# A nanobody on the helices of a DUF465 protein

The surface covered by the nanobody was a helical face of a DUF465 domain-containing protein from Alteromonadales, where leucines and a valine lay among polar and charged side chains. All structures and binding effects described here are model predictions, not experimental observations.

Target sequence: MTIEKHDLLHEFPDHHHTIRHLKMHDNHFAKLFNQYNELDQEVRHIEEGITAKSDEYLETCKKVRVKLKDELFGMIKQTEATL

Starting nanobody: QVQLVESGGGLVQAGGSLRLSCAASGRTFNIPITGWFRQAQGKEREFVATIRRSDGSTYYTNSVKGRFTISRDDATNTVYLQMNSLKPEDTAIYYCAASEFDYPDDAIILILFGYWGQGTQVTVSS

Numbering runs sequentially along each chain, without an antibody scheme. The nanobody bound through CDR3, which held the mutated positions unless otherwise stated. Each mutant was compared with the parent sequence, the best design up to that point.

## CDR3 around target Gln35

Mutant 1, p.Pro104Leu + p.Ile111Leu, replaced a proline grazing target Thr60 and an isoleucine that packed against target Glu38, Leu39 and Glu42 and hydrogen-bonded to Gln35 through its backbone. It ranked worse. No reliable pose emerged; perhaps the loop depended on proline's rigidity or isoleucine's branching.

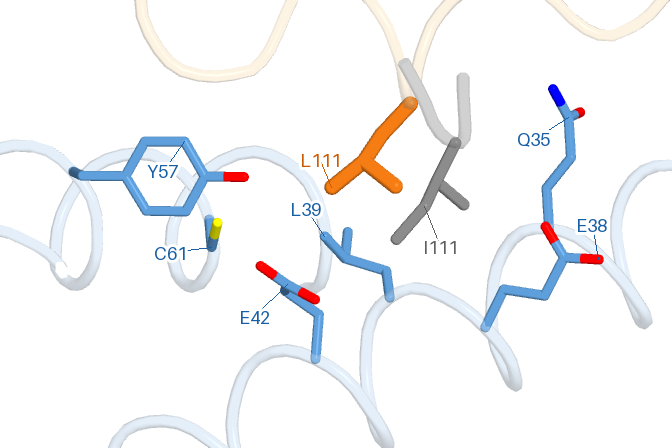
The p.Ile111Leu site with target Gln35, Glu38, Leu39 and Glu42, showing the old side chain in gray, the new in orange and target residues in blue. In every panel, a dashed line is a polar contact in that particular model; the discussion ignores those that don't recur across predictions.

Before p.Ile108Tyr + p.Leu112Asn, Ile108 brushed target Tyr57, while Leu112 lay against target Val64 and Gln35, bonding to the latter through its backbone. Computed binding went down sharply. The placement was uncertain, but a polar amide would plausibly cover valine poorly.

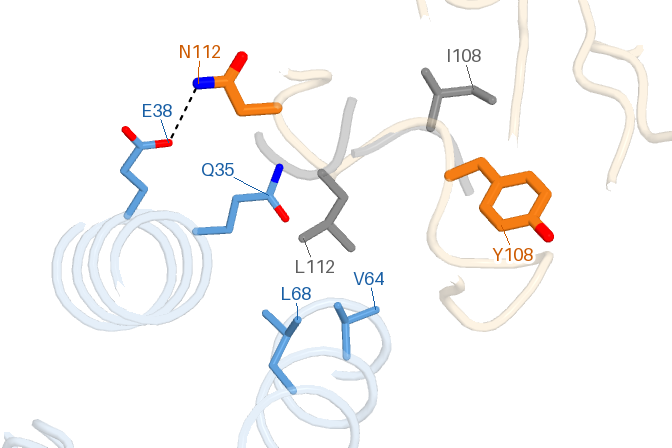
The p.Leu112Asn and p.Ile108Tyr sites with target Gln35 and Val64.

Next, p.Phe113Leu + p.Gly114Leu altered two residues that skimmed target Gln35, the glycine also approaching Lys31. This was computed to be strongly unfavorable. No convincing pose remained, and these light contacts may have mattered less than the loop's own shape.

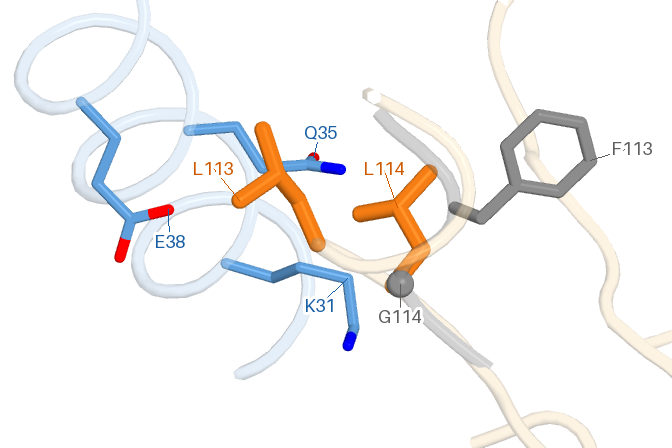
The p.Gly114Leu and p.Phe113Leu sites on the parent's pose, with target Lys31, Gln35 and Glu38.

## The surface from target Glu56 to Glu71

Mutant 4, p.Phe101Lys + p.Ile108Tyr, removed a ring resting on target Leu32, Leu68 and Glu71 and again changed the isoleucine beside target Tyr57. It ranked worse. Although its pose was unresolved, lysine's charge seemed a poor match for the leucines.

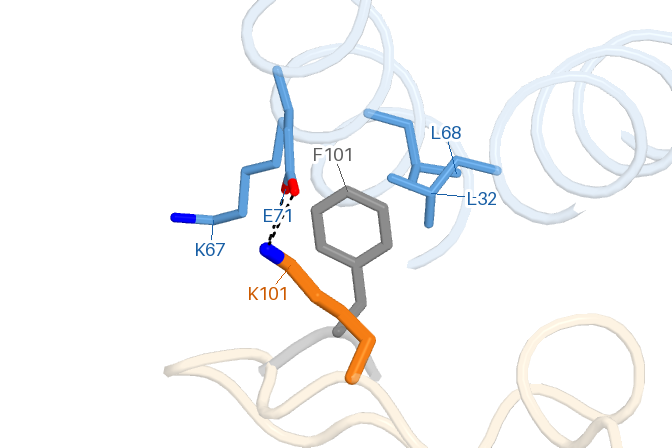
The p.Phe101Lys site with target Leu32, Leu68 and Glu71.

In p.Pro32Ala + p.Pro104Asp, the first proline, in CDR1, had no persistent target contact, and the second only grazed target Thr60. Computed binding went up, and both mutations were kept. Neither new residue held a contact, but nanobody Asp105 now packed on target Thr60 and nanobody Ile109 reached target Val64, suggesting that the loop had resettled.

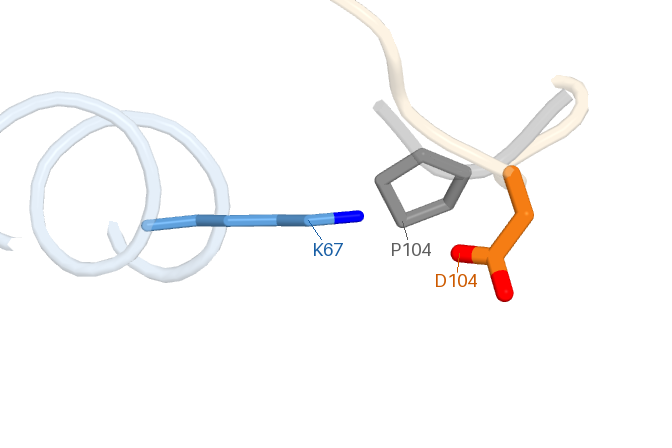
The p.Pro104Asp site near target Lys67, with the old binder laid onto the new pose.

Mutant 6, p.Tyr103Asp + p.Ala107Asp, changed residues lying on target Val64 and Thr60, respectively. It ranked far worse, with no dependable pose. Burying carboxylates against these uncharged side chains would probably be costly.

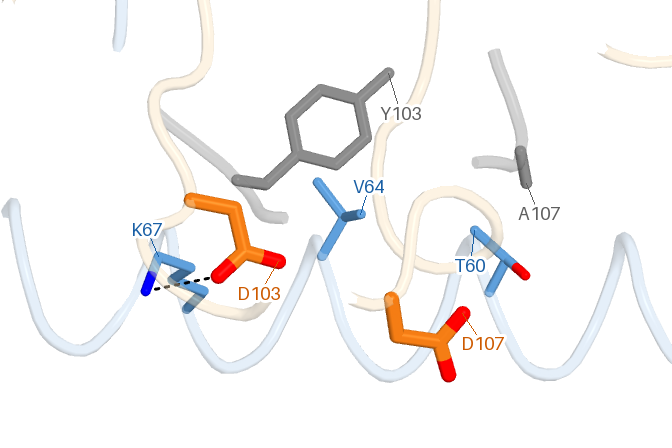
The p.Tyr103Asp and p.Ala107Asp sites with target Thr60, Val64 and Lys67.

With p.Ile109Met + p.Ile111Val, one isoleucine left target Thr60, Cys61 and Val64, and the other left Gln35, Glu38 and Glu42. Computed binding went down steeply, and the complex could not be placed confidently. Both replacements were hydrophobic, so shape evidently counted too.

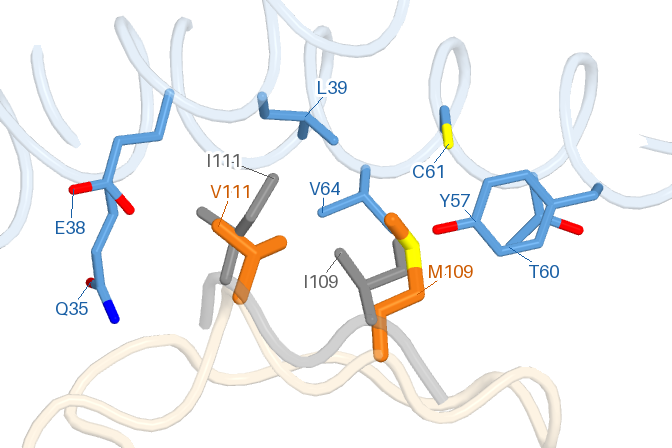
The p.Ile109Met and p.Ile111Val sites with target Gln35, Glu38, Thr60, Cys61 and Val64.

Mutant 8, p.Arg27Tyr + p.Ala107Leu, exchanged a CDR1 arginine lacking steady contacts and the alanine on target Thr60. The pair was computed to be favorable and was carried forward. Leu107 spanned target Glu56, Tyr57 and Thr60, although nanobody Asp105 lost its packing on that threonine. Broader nonpolar coverage likely helped, but an indirect effect of nanobody Tyr27, still without steady contact, remained possible.

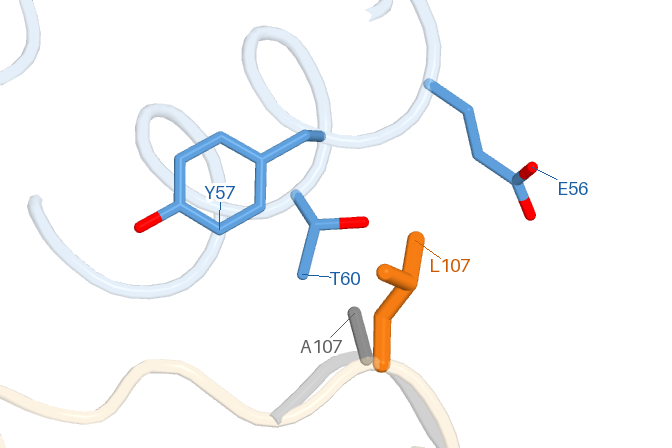
The p.Ala107Leu site with target Glu56, Tyr57 and Thr60.

Then p.Asn30Ser + p.Phe101Lys replaced a CDR1 asparagine touching target His28 and the phenylalanine, now against target Val64, Lys67, Leu68 and Glu71. This ranked much worse and yielded no trustworthy pose. Lysine would lose the ring's flat surface and might be repelled by target Lys67.

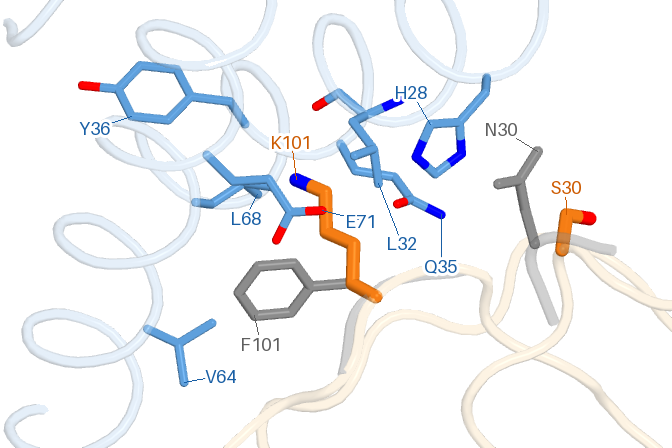
The p.Phe101Lys and p.Asn30Ser sites on the parent's pose, with target His28, Val64, Leu68 and Glu71.

Mutant 10, p.Ser57Arg + p.Leu107Val, changed a CDR2 serine with no lasting contact and the leucine on target Glu56, Tyr57 and Thr60. It ranked better and became the parent sequence. Val107 kept those partners, nanobody Arg57 found no steady partner, and nanobody Asp106 came close to the like-charged target Glu56. These contacts did not explain the gain.

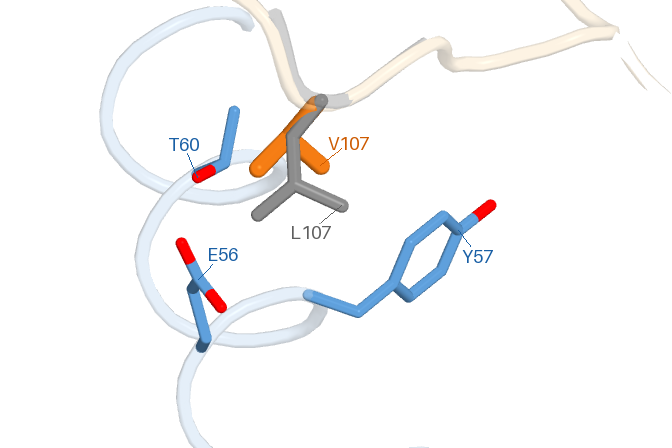
The p.Leu107Val site with target Glu56, Tyr57 and Thr60.

Before p.Ile108Val + p.Leu110Pro, the isoleucine brushed target Tyr57 and the leucine had no regular contact. The change was computed to be highly unfavorable. Both new residues grazed that tyrosine and nanobody Asp105 hydrogen-bonded to target Thr60, but contacts with target His28 and Lys67 disappeared. Proline may have bent the loop, with consequences at a distance.

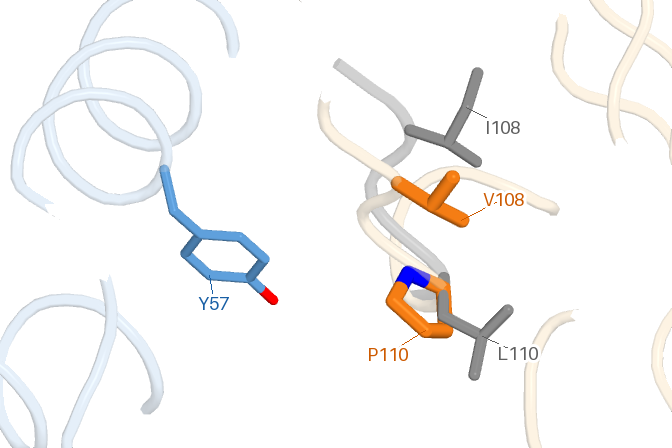
The p.Ile108Val and p.Leu110Pro sites with target Tyr57.

Mutant 12, p.Tyr103Asp + p.Ile109Arg, altered two residues covering target Val64, the isoleucine also touching Thr60 and Cys61. Computed binding went down markedly. No pose was credible, plausibly because charges had replaced the cover of a largely nonpolar patch.

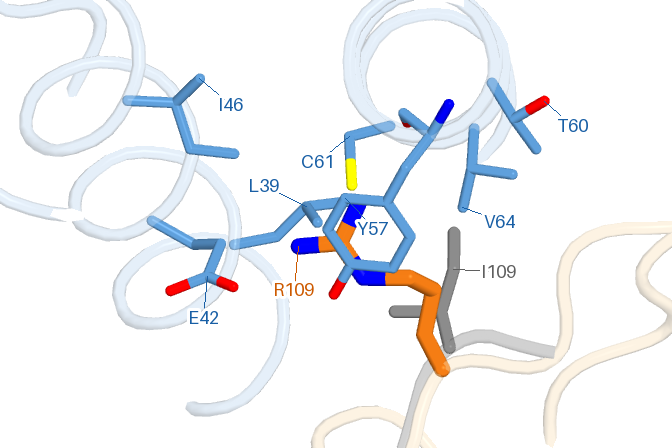
The p.Ile109Arg site on the parent's pose, with target Thr60, Cys61 and Val64.

## The helix bearing target His28, Lys31 and Gln35

In p.Ile111Tyr + p.Tyr115His, the outgoing isoleucine lay on target Gln35, Glu38 and Glu42, and the outgoing tyrosine on target Lys31. The mutant ranked worse. Tyr111 retained the backbone bond, reached Leu39 and hydrogen-bonded to Glu42, but His115 only skimmed Lys31. Nanobody Ile109 and Leu112 left target Thr60 and Val64, respectively, so lost packing may have outweighed the new bond.

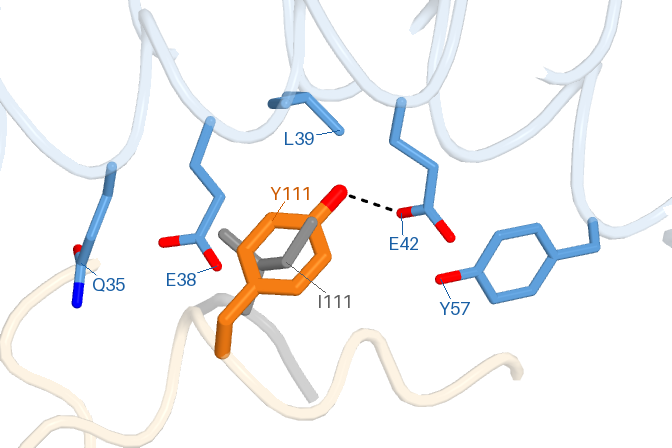
The p.Ile111Tyr site with target Gln35, Glu38, Leu39 and Glu42.

Mutant 14, p.Tyr103Arg + p.Tyr115Asn, removed the rings on target Val64 and Lys31. Computed binding went down. Both replacements made only glancing contact, and the hold on target His28 was lost. A new salt bridge from nanobody Glu100 to target Lys31 apparently could not compensate.

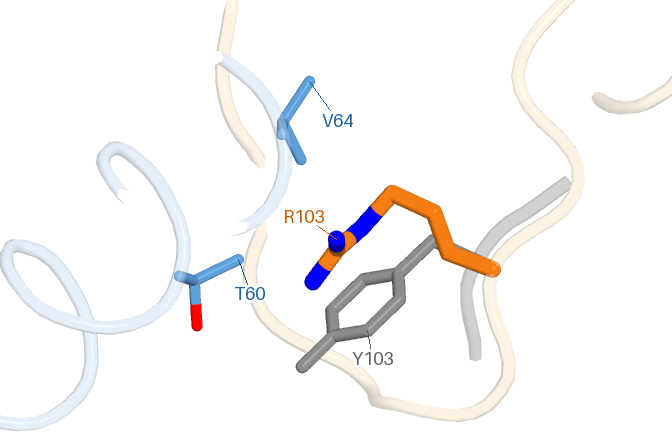
The p.Tyr103Arg site with target Thr60 and Val64, the old binder laid onto the new pose.

Next, p.Ile111Arg + p.Phe113His changed the isoleucine on target Gln35, Glu38 and Glu42 and the phenylalanine brushing Gln35. It ranked far worse. The pose was indeterminate, suggesting that charge complementary to the glutamates was not enough.

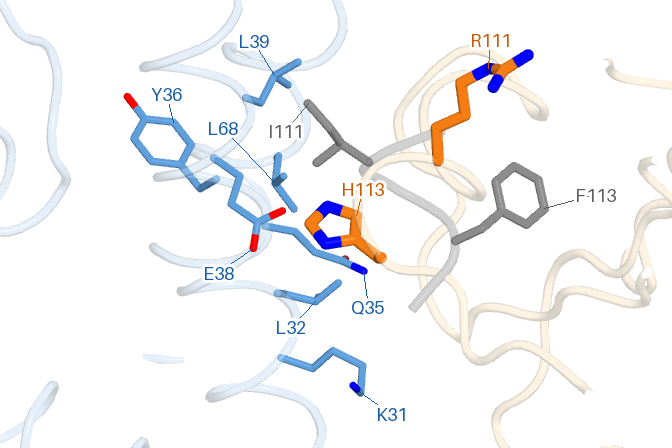
The p.Ile111Arg and p.Phe113His sites on the parent's pose, with target Gln35, Glu38 and Leu39.

Mutant 16, p.Ile111Gly + p.Gly114Ala, altered the same isoleucine and the glycine near target Lys31 and Gln35. This was computed to be very unfavorable. Ala114 packed on Lys31 and nanobody Ile109 reached target Leu39, but Gly111 scarcely met Gln35 and Glu38 and lost the backbone bond. The isoleucine had probably helped seat this segment.

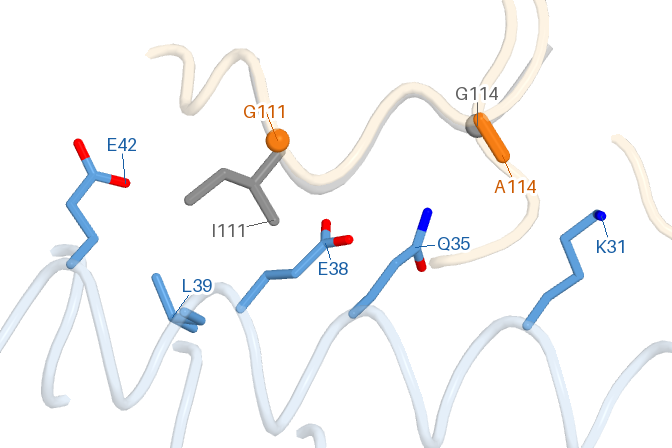
The p.Ile111Gly and p.Gly114Ala sites with target Lys31, Gln35, Glu38 and Glu42.

With p.Asp105Asn + p.Leu112Pro, the changes fell on an aspartate grazing target Thr60 and the leucine that covered target Val64 and bonded to Gln35. Computed binding went down greatly, leaving no secure pose. Proline lacks an amide hydrogen and restricts the backbone, either of which could have disrupted that bond.

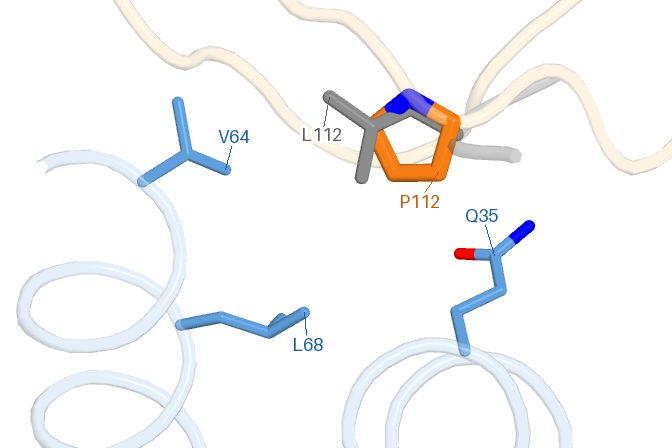
The p.Leu112Pro site on the parent's pose, with target Gln35, Val64 and Leu68.

## The patch around target Leu68

Mutant 18, p.Glu100Lys + p.Phe101Leu, replaced a glutamate hydrogen-bonded to target His28 and the ring on target Val64, Lys67, Leu68 and Glu71. It ranked worse. Lys100 touched the histidine without bonding, and Leu101 reached only Lys67 and Leu68. Either loss could have contributed.

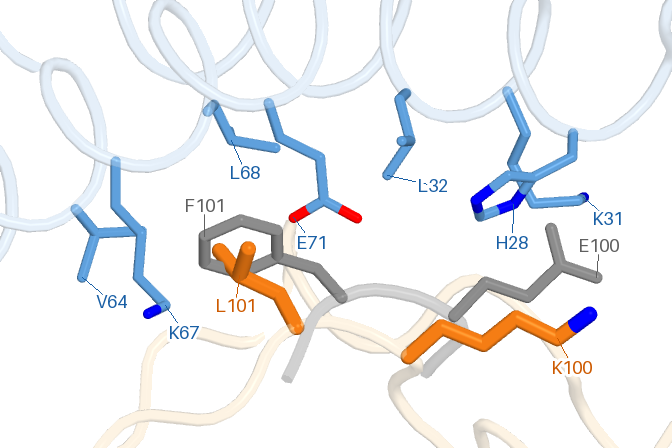
The p.Phe101Leu and p.Glu100Lys sites with target His28, Val64, Lys67, Leu68 and Glu71.

Mutant 19, p.Phe101Leu + p.Gly114Tyr, changed that ring and the glycine beside target Lys31 and Gln35. Computed binding went down. Nanobody Tyr114 and Glu100 packed on Lys31, and nanobody Tyr115 hydrogen-bonded to it, but Leu101 again missed target Val64 and Glu71. Leucine seemed too small for this patch, though losing the glycine may also have mattered.

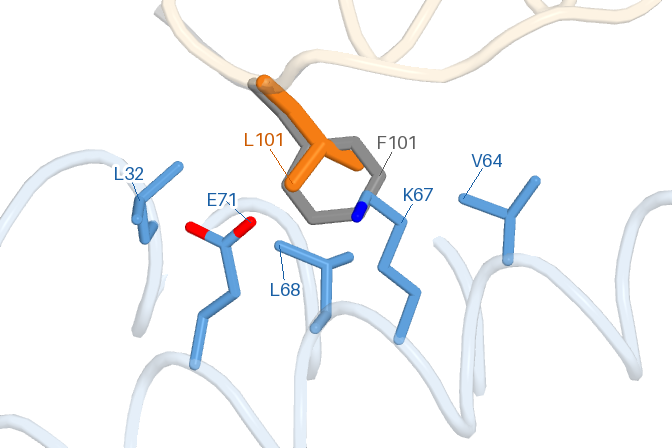
The p.Phe101Leu site with target Val64, Lys67, Leu68 and Glu71.

## The complete interface

The best design was mutant 10, carrying p.Arg27Tyr + p.Pro32Ala + p.Ser57Arg + p.Pro104Asp + p.Leu107Val. It ranked far better than the starting nanobody, and its interface was predicted with confidence.

Final nanobody: QVQLVESGGGLVQAGGSLRLSCAASGYTFNIAITGWFRQAQGKEREFVATIRRSDGRTYYTNSVKGRFTISRDDATNTVYLQMNSLKPEDTAIYYCAASEFDYDDDVIILILFGYWGQGTQVTVSS

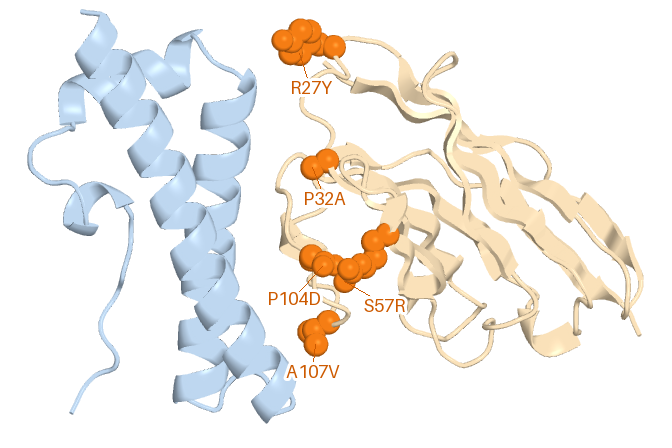
The final complex, with the target pale blue, the binder pale orange and side chains differing from the start as orange spheres.

Because mutations came in pairs, the preferences of single positions remained inferences. The predictions favored a CDR3 that laid hydrophobic side chains across the helices: aromatic Phe101 on target Val64, Lys67, Leu68 and Glu71, Tyr103 and Leu112 on target Val64, and Ile109 on target Thr60, Cys61 and Val64. At position 107, they favored valine or leucine against target Glu56, Tyr57 and Thr60.

On the other helix, the favored arrangement had the backbones of nanobody Ile111 and Leu112 hydrogen-bonded to target Gln35, with the branched isoleucine against Glu38 and Glu42. Nanobody Glu100 bonded to target His28, and Tyr115 supplied a ring for target Lys31.

The predictions argued against charged or small polar residues at the packing positions, even beside opposite target charges, and against reshaping the isoleucines or shrinking the rings. They also favored keeping Phe113 and Gly114 and avoiding proline at positions 110 and 112.